Target, a bacterial PemK/MazF family toxin from a type II toxin-antitoxin system: MCEISAPIGAIVRVWFPESEAVMVPGPKFRPVLVLEVATRSDGRREALVAYGTSQNTRSCGLGEFTVKSGDVHCLDRDTKFCLTRAVWLPLTRQYFYTGRAQPAPESLRGASMASFFRAAKEARLV

Starting design, a 63-residue minibinder: SPSAAALILKLQRAIEQGDSREAVRAIFERVIRRLRRSGYPSEEEEQAESLYRRYLRRRRRRR

Co-folded model of the target and the binder:
């Protein structure tokens, strides 16, 4: 049994909620970027994760950047991360687990780091 | 204030670029300070410490 892992600055996959108003696991197990991890007063852990999509990856608005699949092992398609669309999720199997084999979490590298810093500035994360 | 992701990735970038020991140490100390504001020794501190220990081992081998 694998313990839930969400390293800060890494790409992982989660059942990302479709709506912030209704916090339930979403319908797709999709890439996200881990921005923060925190522990609540009751000892439970949460991670702030930014939405990732393989749609429209060549068109980045403010706070968005694309990681090319060739720059990481954990993506099979170019993926756009939207740093202004981030949500705190409980670090639990409900959000972070699937029964299927998954690539290990992987930190950004190379040109993707530069793109992250530009987008992070736009999203006021720096 | 910078996000934890920004600080950890900045540490990682400084290590990859071969920045000075002093520069990497300064970034590492900022990361640790930021993570400790959450009030616990954590896997995230261990993540940053592992990067820094690996960096120090490489520099010791090269003198």
């Amino acid at each position: 049994m694998c313990e839930i892992s969400a390293p800060i600055g890494a790409i992982v996959r989660v059942w990302f909620p479709e709506s912030e108003a209704v916090m339930v696991p979403g319908p797709k197990f999709r890439p996200v970027l881990v921005l923060e991890v925190a522990t609540r007063s009751d000892g439970r852990r949460e991670a702030l994760v930014a939405y990732g999509t393989s749609q429209n990856t060549r068109s980045c608005g403010l706070g968005e950047f694309t990681v090319k699949s060739g720059d990481v092992h954990c993506l099979d398609r170019d993926t756009k991360f939207c740093l202004t669309r981030a949500v705190w999720l409980p670090l639990t199997r409900q959000y972070f687990y699937t029964g299927r084999a998954q690539p290990a979490p992987e930190s950004l590298r190379g040109a993707s780091m530069a793109s992250f810093f530009r987008a992070a500035k736009e999203a006021r994360l720096v | 204030s910078p996000s934890a992701a920004a600080l950890i990735l900045k540490l990682q970038r400084a290590i990859e670029q071969g920045d000075s020991r002093e520069a990497v140490r300064a970034i590492f100390e900022r990361v640790i300070r930021r993570l400790r504001r959450s009030g616990y020794p954590s896997e995230e501190e261990e993540q940053a410490e592992s990067l820094y220990r690996r960096y120090l081992r490489r520099r010791r081998r090269r003198r």

The site on the toxin has a hydrophobic helical face (Met113, Phe116, Phe117) and a strand running from Val34 to Thr39, which carries the acidic Glu36. Another strand supplies Arg45, and loops add Pro7, Ile8, Ser107 to Gly110, Leu125 and Val126.

Every structure and binding effect described here is computed, not measured. The starting design, our first lead, cannot be placed on the target with any confidence.

## Mutant 1: R13Q

R13Q sends predicted binding sharply upward. The binder now has a defined position, with Gln13, in helix 1, resting against the target's Met113 and Phe117. A neutral side chain probably suits this greasy patch better than a charged arginine, though there is no reliable earlier pose to compare. This mutant becomes the current lead.

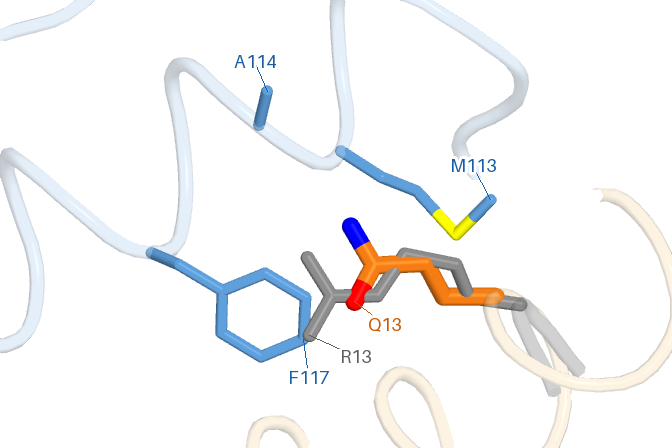
R13Q near the target's Met113, Ala114 and Phe117, with the old side chain in gray, the new one in orange and target residues in blue. Throughout, dashed lines are the polar contacts of just the one model drawn; the description keeps to bonds found in a majority of the models.

## Mutant 2: R37Y+E44H

R37Y+E44H is likely a major setback. In helix 2, Arg37 grazes the target's Glu36, while Tyr37 finds no lasting contact. In helix 3, Glu44 lies against the target's Ile8, near the like-charged Glu36; His44 keeps Ile8 and adds Val37. That looks harmless, but the binder's Ala4 loses a backbone hydrogen bond to Glu36, and its Ala6 leaves the target's Phe116. Neither mutation can be blamed alone, and neither is kept.

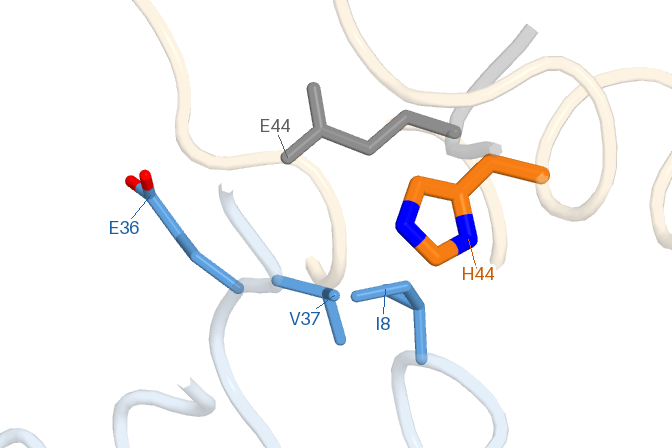
E44H beside the target's Ile8, Glu36 and Val37.

## Mutant 3: P2K

Introducing P2K is predicted to lower binding greatly. Pro2, in the loop before helix 1, only brushes the target's Leu125 and Val126, yet with lysine the binder has no reliable placement. Such light contacts do not explain the drop, though proline's rigidity may matter. Pro2 stays.

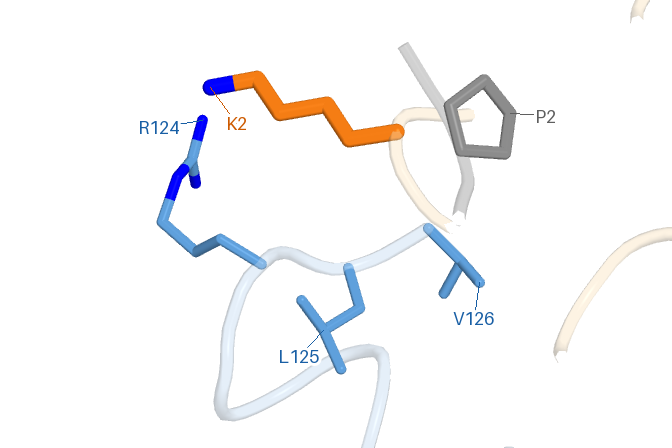
P2K near the target's Arg124, Leu125 and Val126.

## Mutant 4: S3I

With S3I, predicted binding heads steeply downward. Ser3, at the start of helix 1, shares a backbone-to-backbone hydrogen bond with the target's Leu125, whereas the isoleucine mutant has no convincing docked position. That bond needs no particular side chain, so the cause is unclear. The current lead is unchanged.

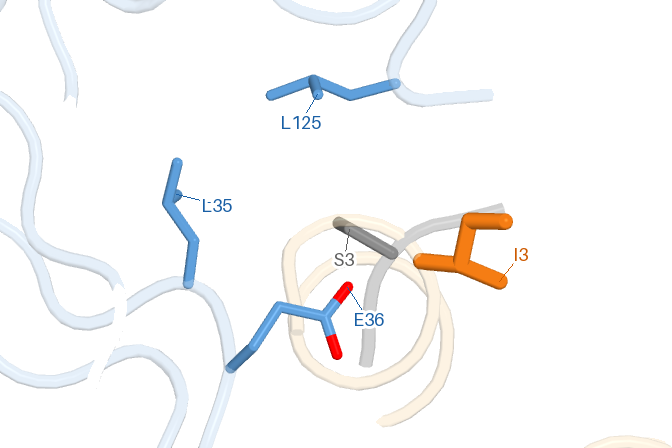
S3I laid onto the earlier design's pose, with the target's Leu35, Glu36 and Leu125.

## Mutant 5: P41S

P41S is likely a setback. Pro41, in the loop before helix 3, has no stable contact, and Ser41 just reaches the target's Thr39. The binder's Tyr40 gains packing and a hydrogen bond with the target's Glu36, but its Ala6 comes off the target's Phe116. A looser loop may shift how the binder sits. The current lead stands.

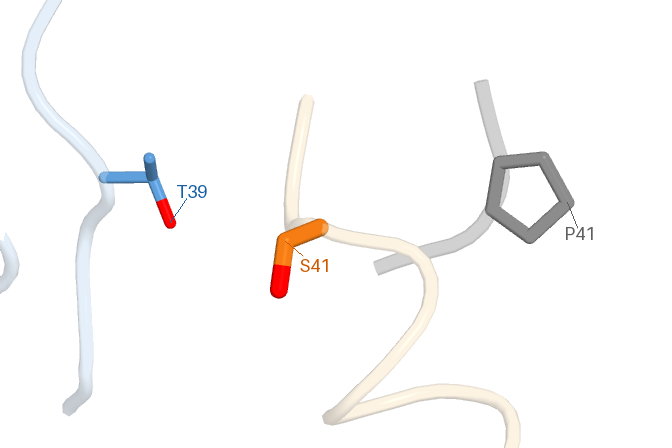
P41S near the target's Thr39, with the old binder laid onto the new pose.

## Mutant 6: S3V

Introducing S3V is expected to weaken binding severely. Ser3's backbone bond to the target's Leu125 again gives way to an uncertain pose. Valine and isoleucine both branch close to the backbone, a shape that this particular lead may accommodate poorly. The mutation is dropped.

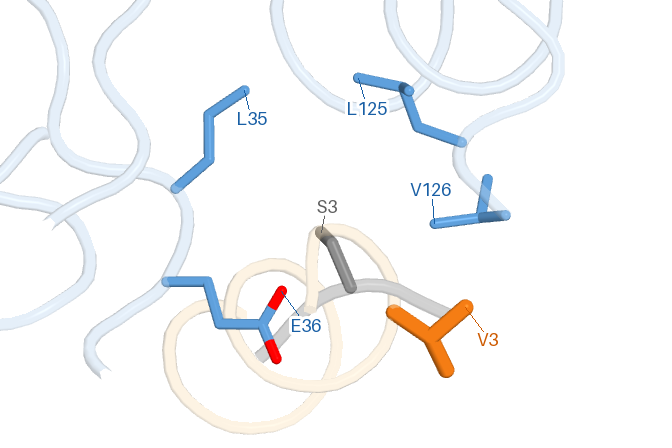
S3V with the target's Leu35, Glu36, Leu125 and Val126.

## Mutant 7: E44T

E44T moves predicted binding upward. Thr44 keeps the packing against the target's Ile8 without holding a negative charge near its Glu36. The binder's Ala4, Pro41 and Glu43 gain contacts along the target's strand, although Gln13 leaves the target's Phe117, Glu16 leaves its Met113, and Glu43 loses a salt bridge to its Arg45.

Relief of repulsion is a plausible reason. Histidine also removed the charge, but is bulkier and came with a second mutation. The current lead is now R13Q+E44T.

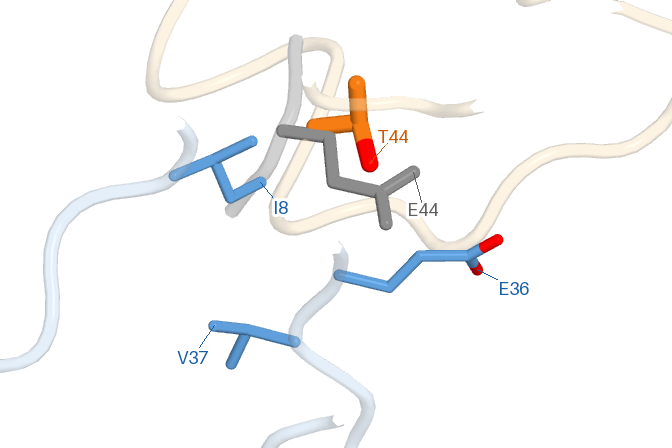
E44T beside the target's Ile8, Glu36 and Val37.

## Mutant 8: A6L+Q47H

A6L+Q47H is likely a large step backward. In helix 1, Ala6 sits against the target's Phe116, while the bigger leucine meets Phe117 and Val126 instead. In helix 3, His47 preserves Gln47's packing with the target's Pro7 and Ile8 but loses the hydrogen bond to that Ile8's backbone. Either change could be responsible, and both are discarded.

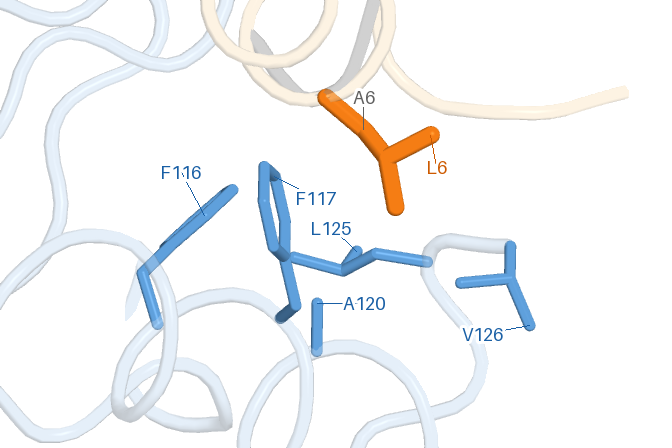
A6L among the target's Phe116, Phe117, Ala120, Leu125 and Val126.

## Mutant 9: K10Y+Q47H

Introducing K10Y+Q47H is predicted to cut binding sharply. Tyr10, in helix 1, touches the target's Phe117 just as lysine does. His47 this time loses hold of the target altogether, and the binder's Glu43 releases the target's Val37 to Thr39. Suspicion falls on Q47H, common to both pairs, but it is not tested alone. The current lead stays.

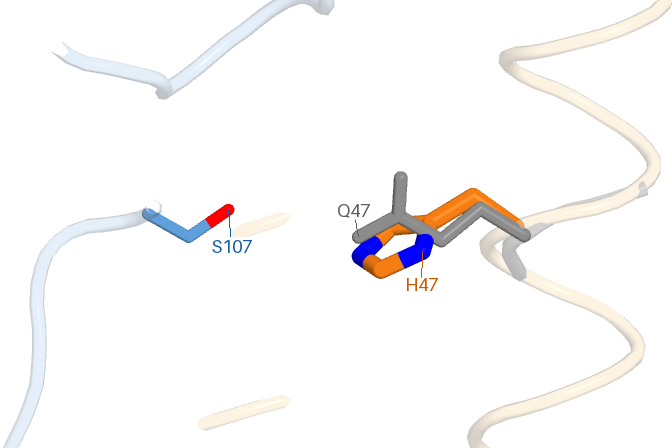
Q47H and the target's Ser107, with the old binder laid onto the new pose.

## Mutant 10: Q47E

For Q47E, the predicted direction of binding is downward. Glu47 still touches the target's Ile8 but gives up Pro7 and the backbone hydrogen bond. The binder's Leu9 and Lys10 also part from the target's Phe117. Glutamate has nearly glutamine's shape but lacks its amide hydrogen-bond donor, which suggests that the amide matters here. Gln47 is retained.

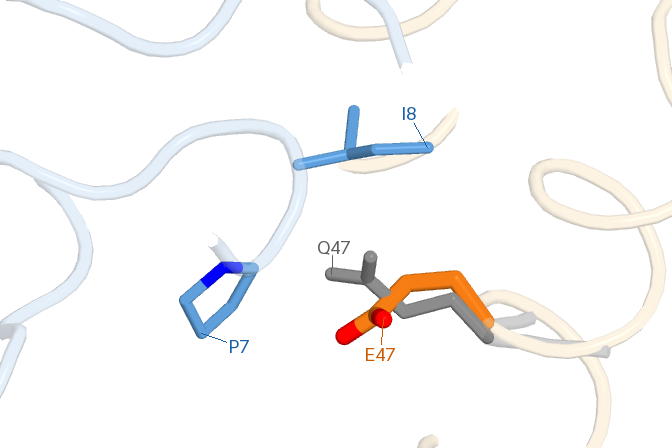
Q47E beside the target's Pro7 and Ile8.

## Mutant 11: A4Y

A4Y is likely a serious setback. Alanine and tyrosine at this helix 1 position both contact the target's Ile8 and Glu36. The difference appears at the binder's Glu43, which leaves the target's Val37 to Thr39 for a salt bridge with Arg45. The large ring may disturb the fit against the strand. Ala4 remains.

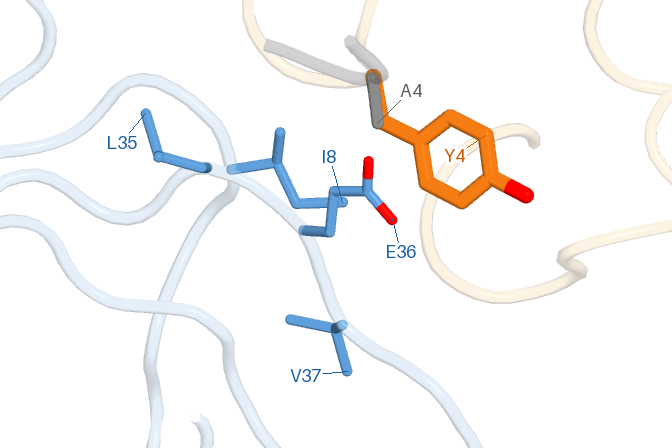
A4Y with the target's Ile8, Leu35, Glu36 and Val37.

## Mutant 12: E16Q

Introducing E16Q is expected to leave binding about the same. In helix 1, Gln16 still leans on the target's Arg109 but lacks Glu16's hydrogen bond to the Gly110 backbone. The binder's Leu9 and Lys10 also shed contacts with the target's helix, at no evident cost. The charge at position 16 seems dispensable, but without a gain the current lead stands.

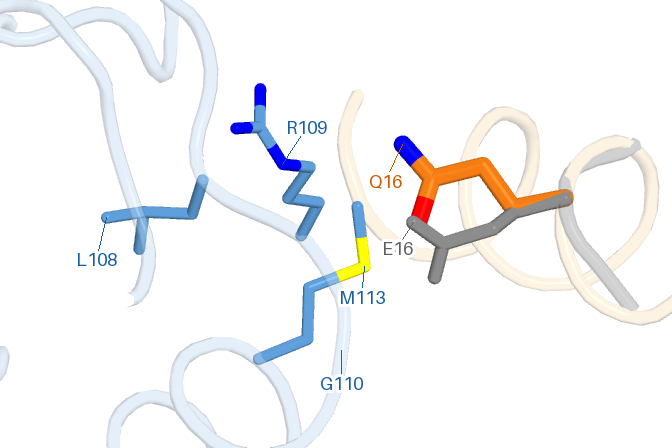
E16Q near the target's Leu108, Arg109, Gly110 and Met113.

## Mutant 13: T44S+Q47D

T44S+Q47D takes predicted binding far downward. Ser44, missing threonine's methyl group, only skims the target's Ile8 and Val37. Asp47 keeps packing and a backbone hydrogen bond with that Ile8 but no longer reaches Pro7. Shortening both side chains probably thins the packing on this target loop, though their effects cannot be separated. Neither is carried forward.

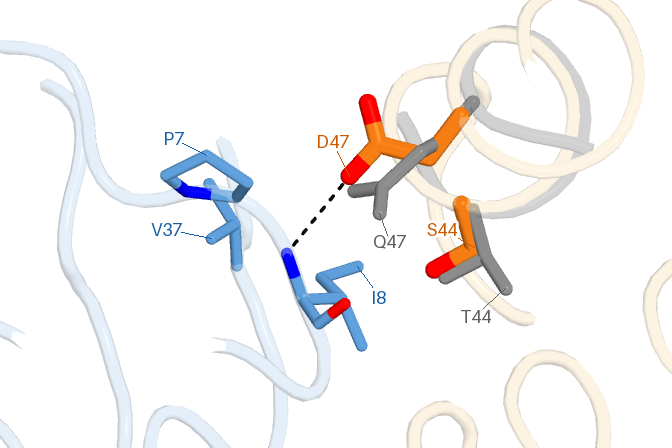
T44S+Q47D with the target's Pro7, Ile8 and Val37.

## Mutant 14: E43Y

E43Y is likely a heavy loss. Glu43, in helix 3, lies along the target's Val37 and Ala38 and hydrogen-bonds to Thr39's backbone and side chain. Tyr43 instead bonds to the backbone of the target's Ala6 and touches its Ile8, Val37 and Arg45. The ring's new contacts apparently do not make up for what the smaller, acidic residue offers. Glu43 stays.

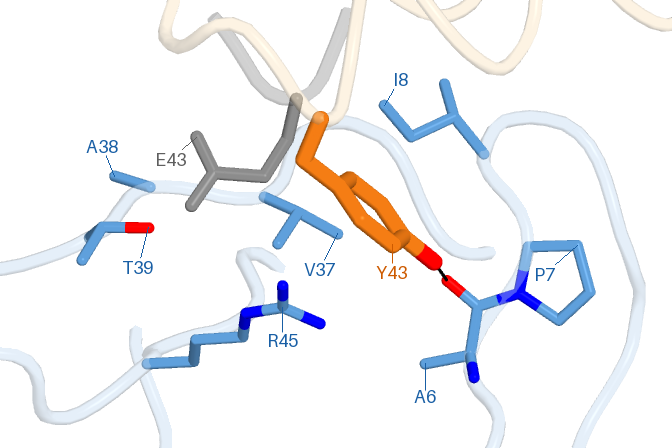
E43Y among the target's Ala6 to Ile8, Val37 to Thr39, and Arg45.

## Mutant 15: S3N+E43D

Introducing S3N+E43D is predicted to lower binding. Asn3 keeps serine's contacts with the target's Leu125 and adds hydrogen bonds to Glu36 and the Leu35 backbone. The shorter Asp43 trades the target's Val37 to Thr39 for a salt bridge with Arg45. Losses at 43 may outweigh gains at 3, but the pair cannot establish that. The current lead holds.

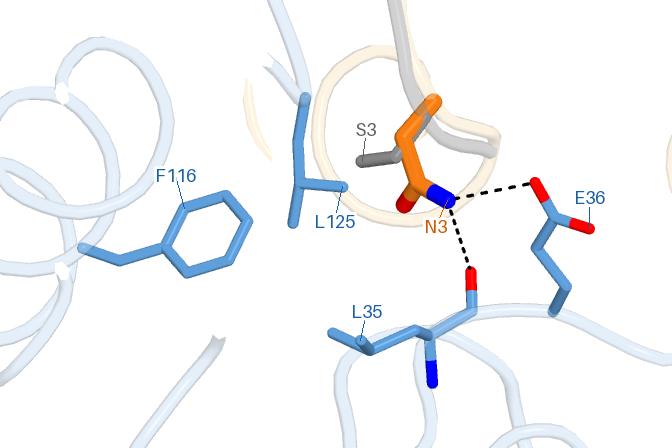
S3N with the target's Leu35, Glu36, Phe116 and Leu125.

## Mutant 16: S3I+P41S

With S3I+P41S, predicted binding goes up. Ile3 exchanges serine's hold on the target's Leu125 for packing against Val126, while the binder's Pro2 settles onto the target's Leu35, Phe116 and Leu125. Ser41 replaces proline's contact with the target's Ala38 by a hydrogen bond to the Val37 backbone. Meanwhile, the binder's Ala4 leaves the target's Ile8, and Glu16 leaves its Arg109 and Gly110.

Each mutation was unfavorable alone, before E44T was present. They may depend on each other, on Thr44, or on both. The pair is kept.

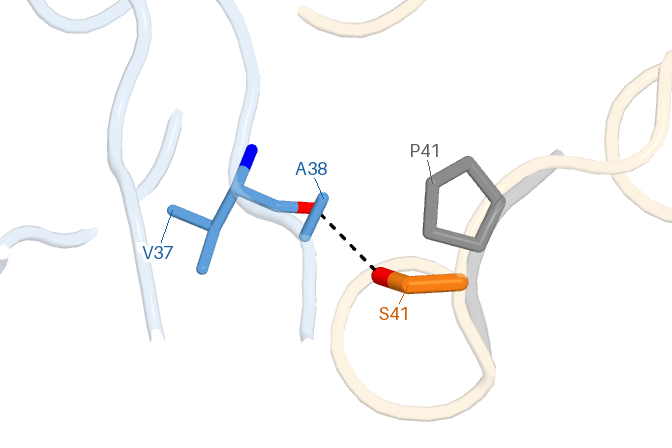
P41S beside the target's Val37 and Ala38.

## The resulting design

The best design overall carries S3I+R13Q+P41S+E44T. It ranks far above the start in predicted binding, and its interface is modelled with confidence.

Final sequence: SPIAAALILKLQQAIEQGDSREAVRAIFERVIRRLRRSGYSSETEEQAESLYRRYLRRRRRRR

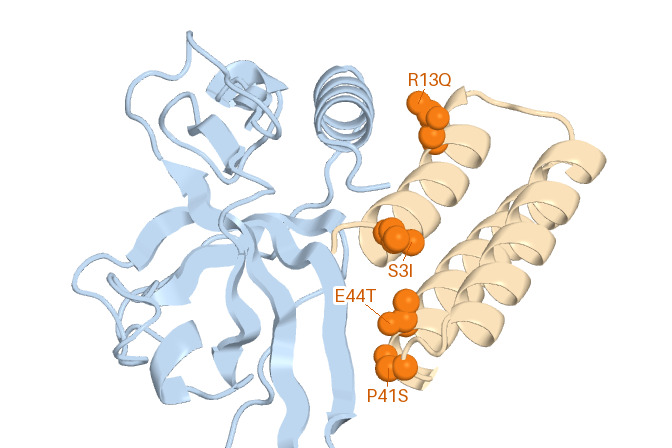
The whole final complex, with the target in pale blue, the binder in pale orange and side chains that differ from the start as orange spheres.

## What this target wants

The predictions favor a binder whose first helix covers the target's hydrophobic patch. The binder's Ala6 and Leu9 meet the target's Phe116 and Phe117, and a neutral Gln13 rests on its Met113. The binder's Ala5 pairs backbones with the target's Leu35, and Gln12 hydrogen-bonds to the target's Ser107 and Leu108. Proline is preferred at binder position 2 and a small residue at 4, while 16 accepts glutamate or glutamine.

On helix 3, the favored set is glutamate at 43, within reach of the target's Val37 and Arg45, an uncharged threonine at 44 against the target's Ile8, and glutamine at 47 to bond with that residue's backbone.

The predictions argue against arginine at binder position 13, lysine at 2, acids at 44 or 47, and tyrosine at 4 or 43. Isoleucine at 3 and serine at 41 depend on context: they are favored here only as a pair, in a binder that already has Thr44.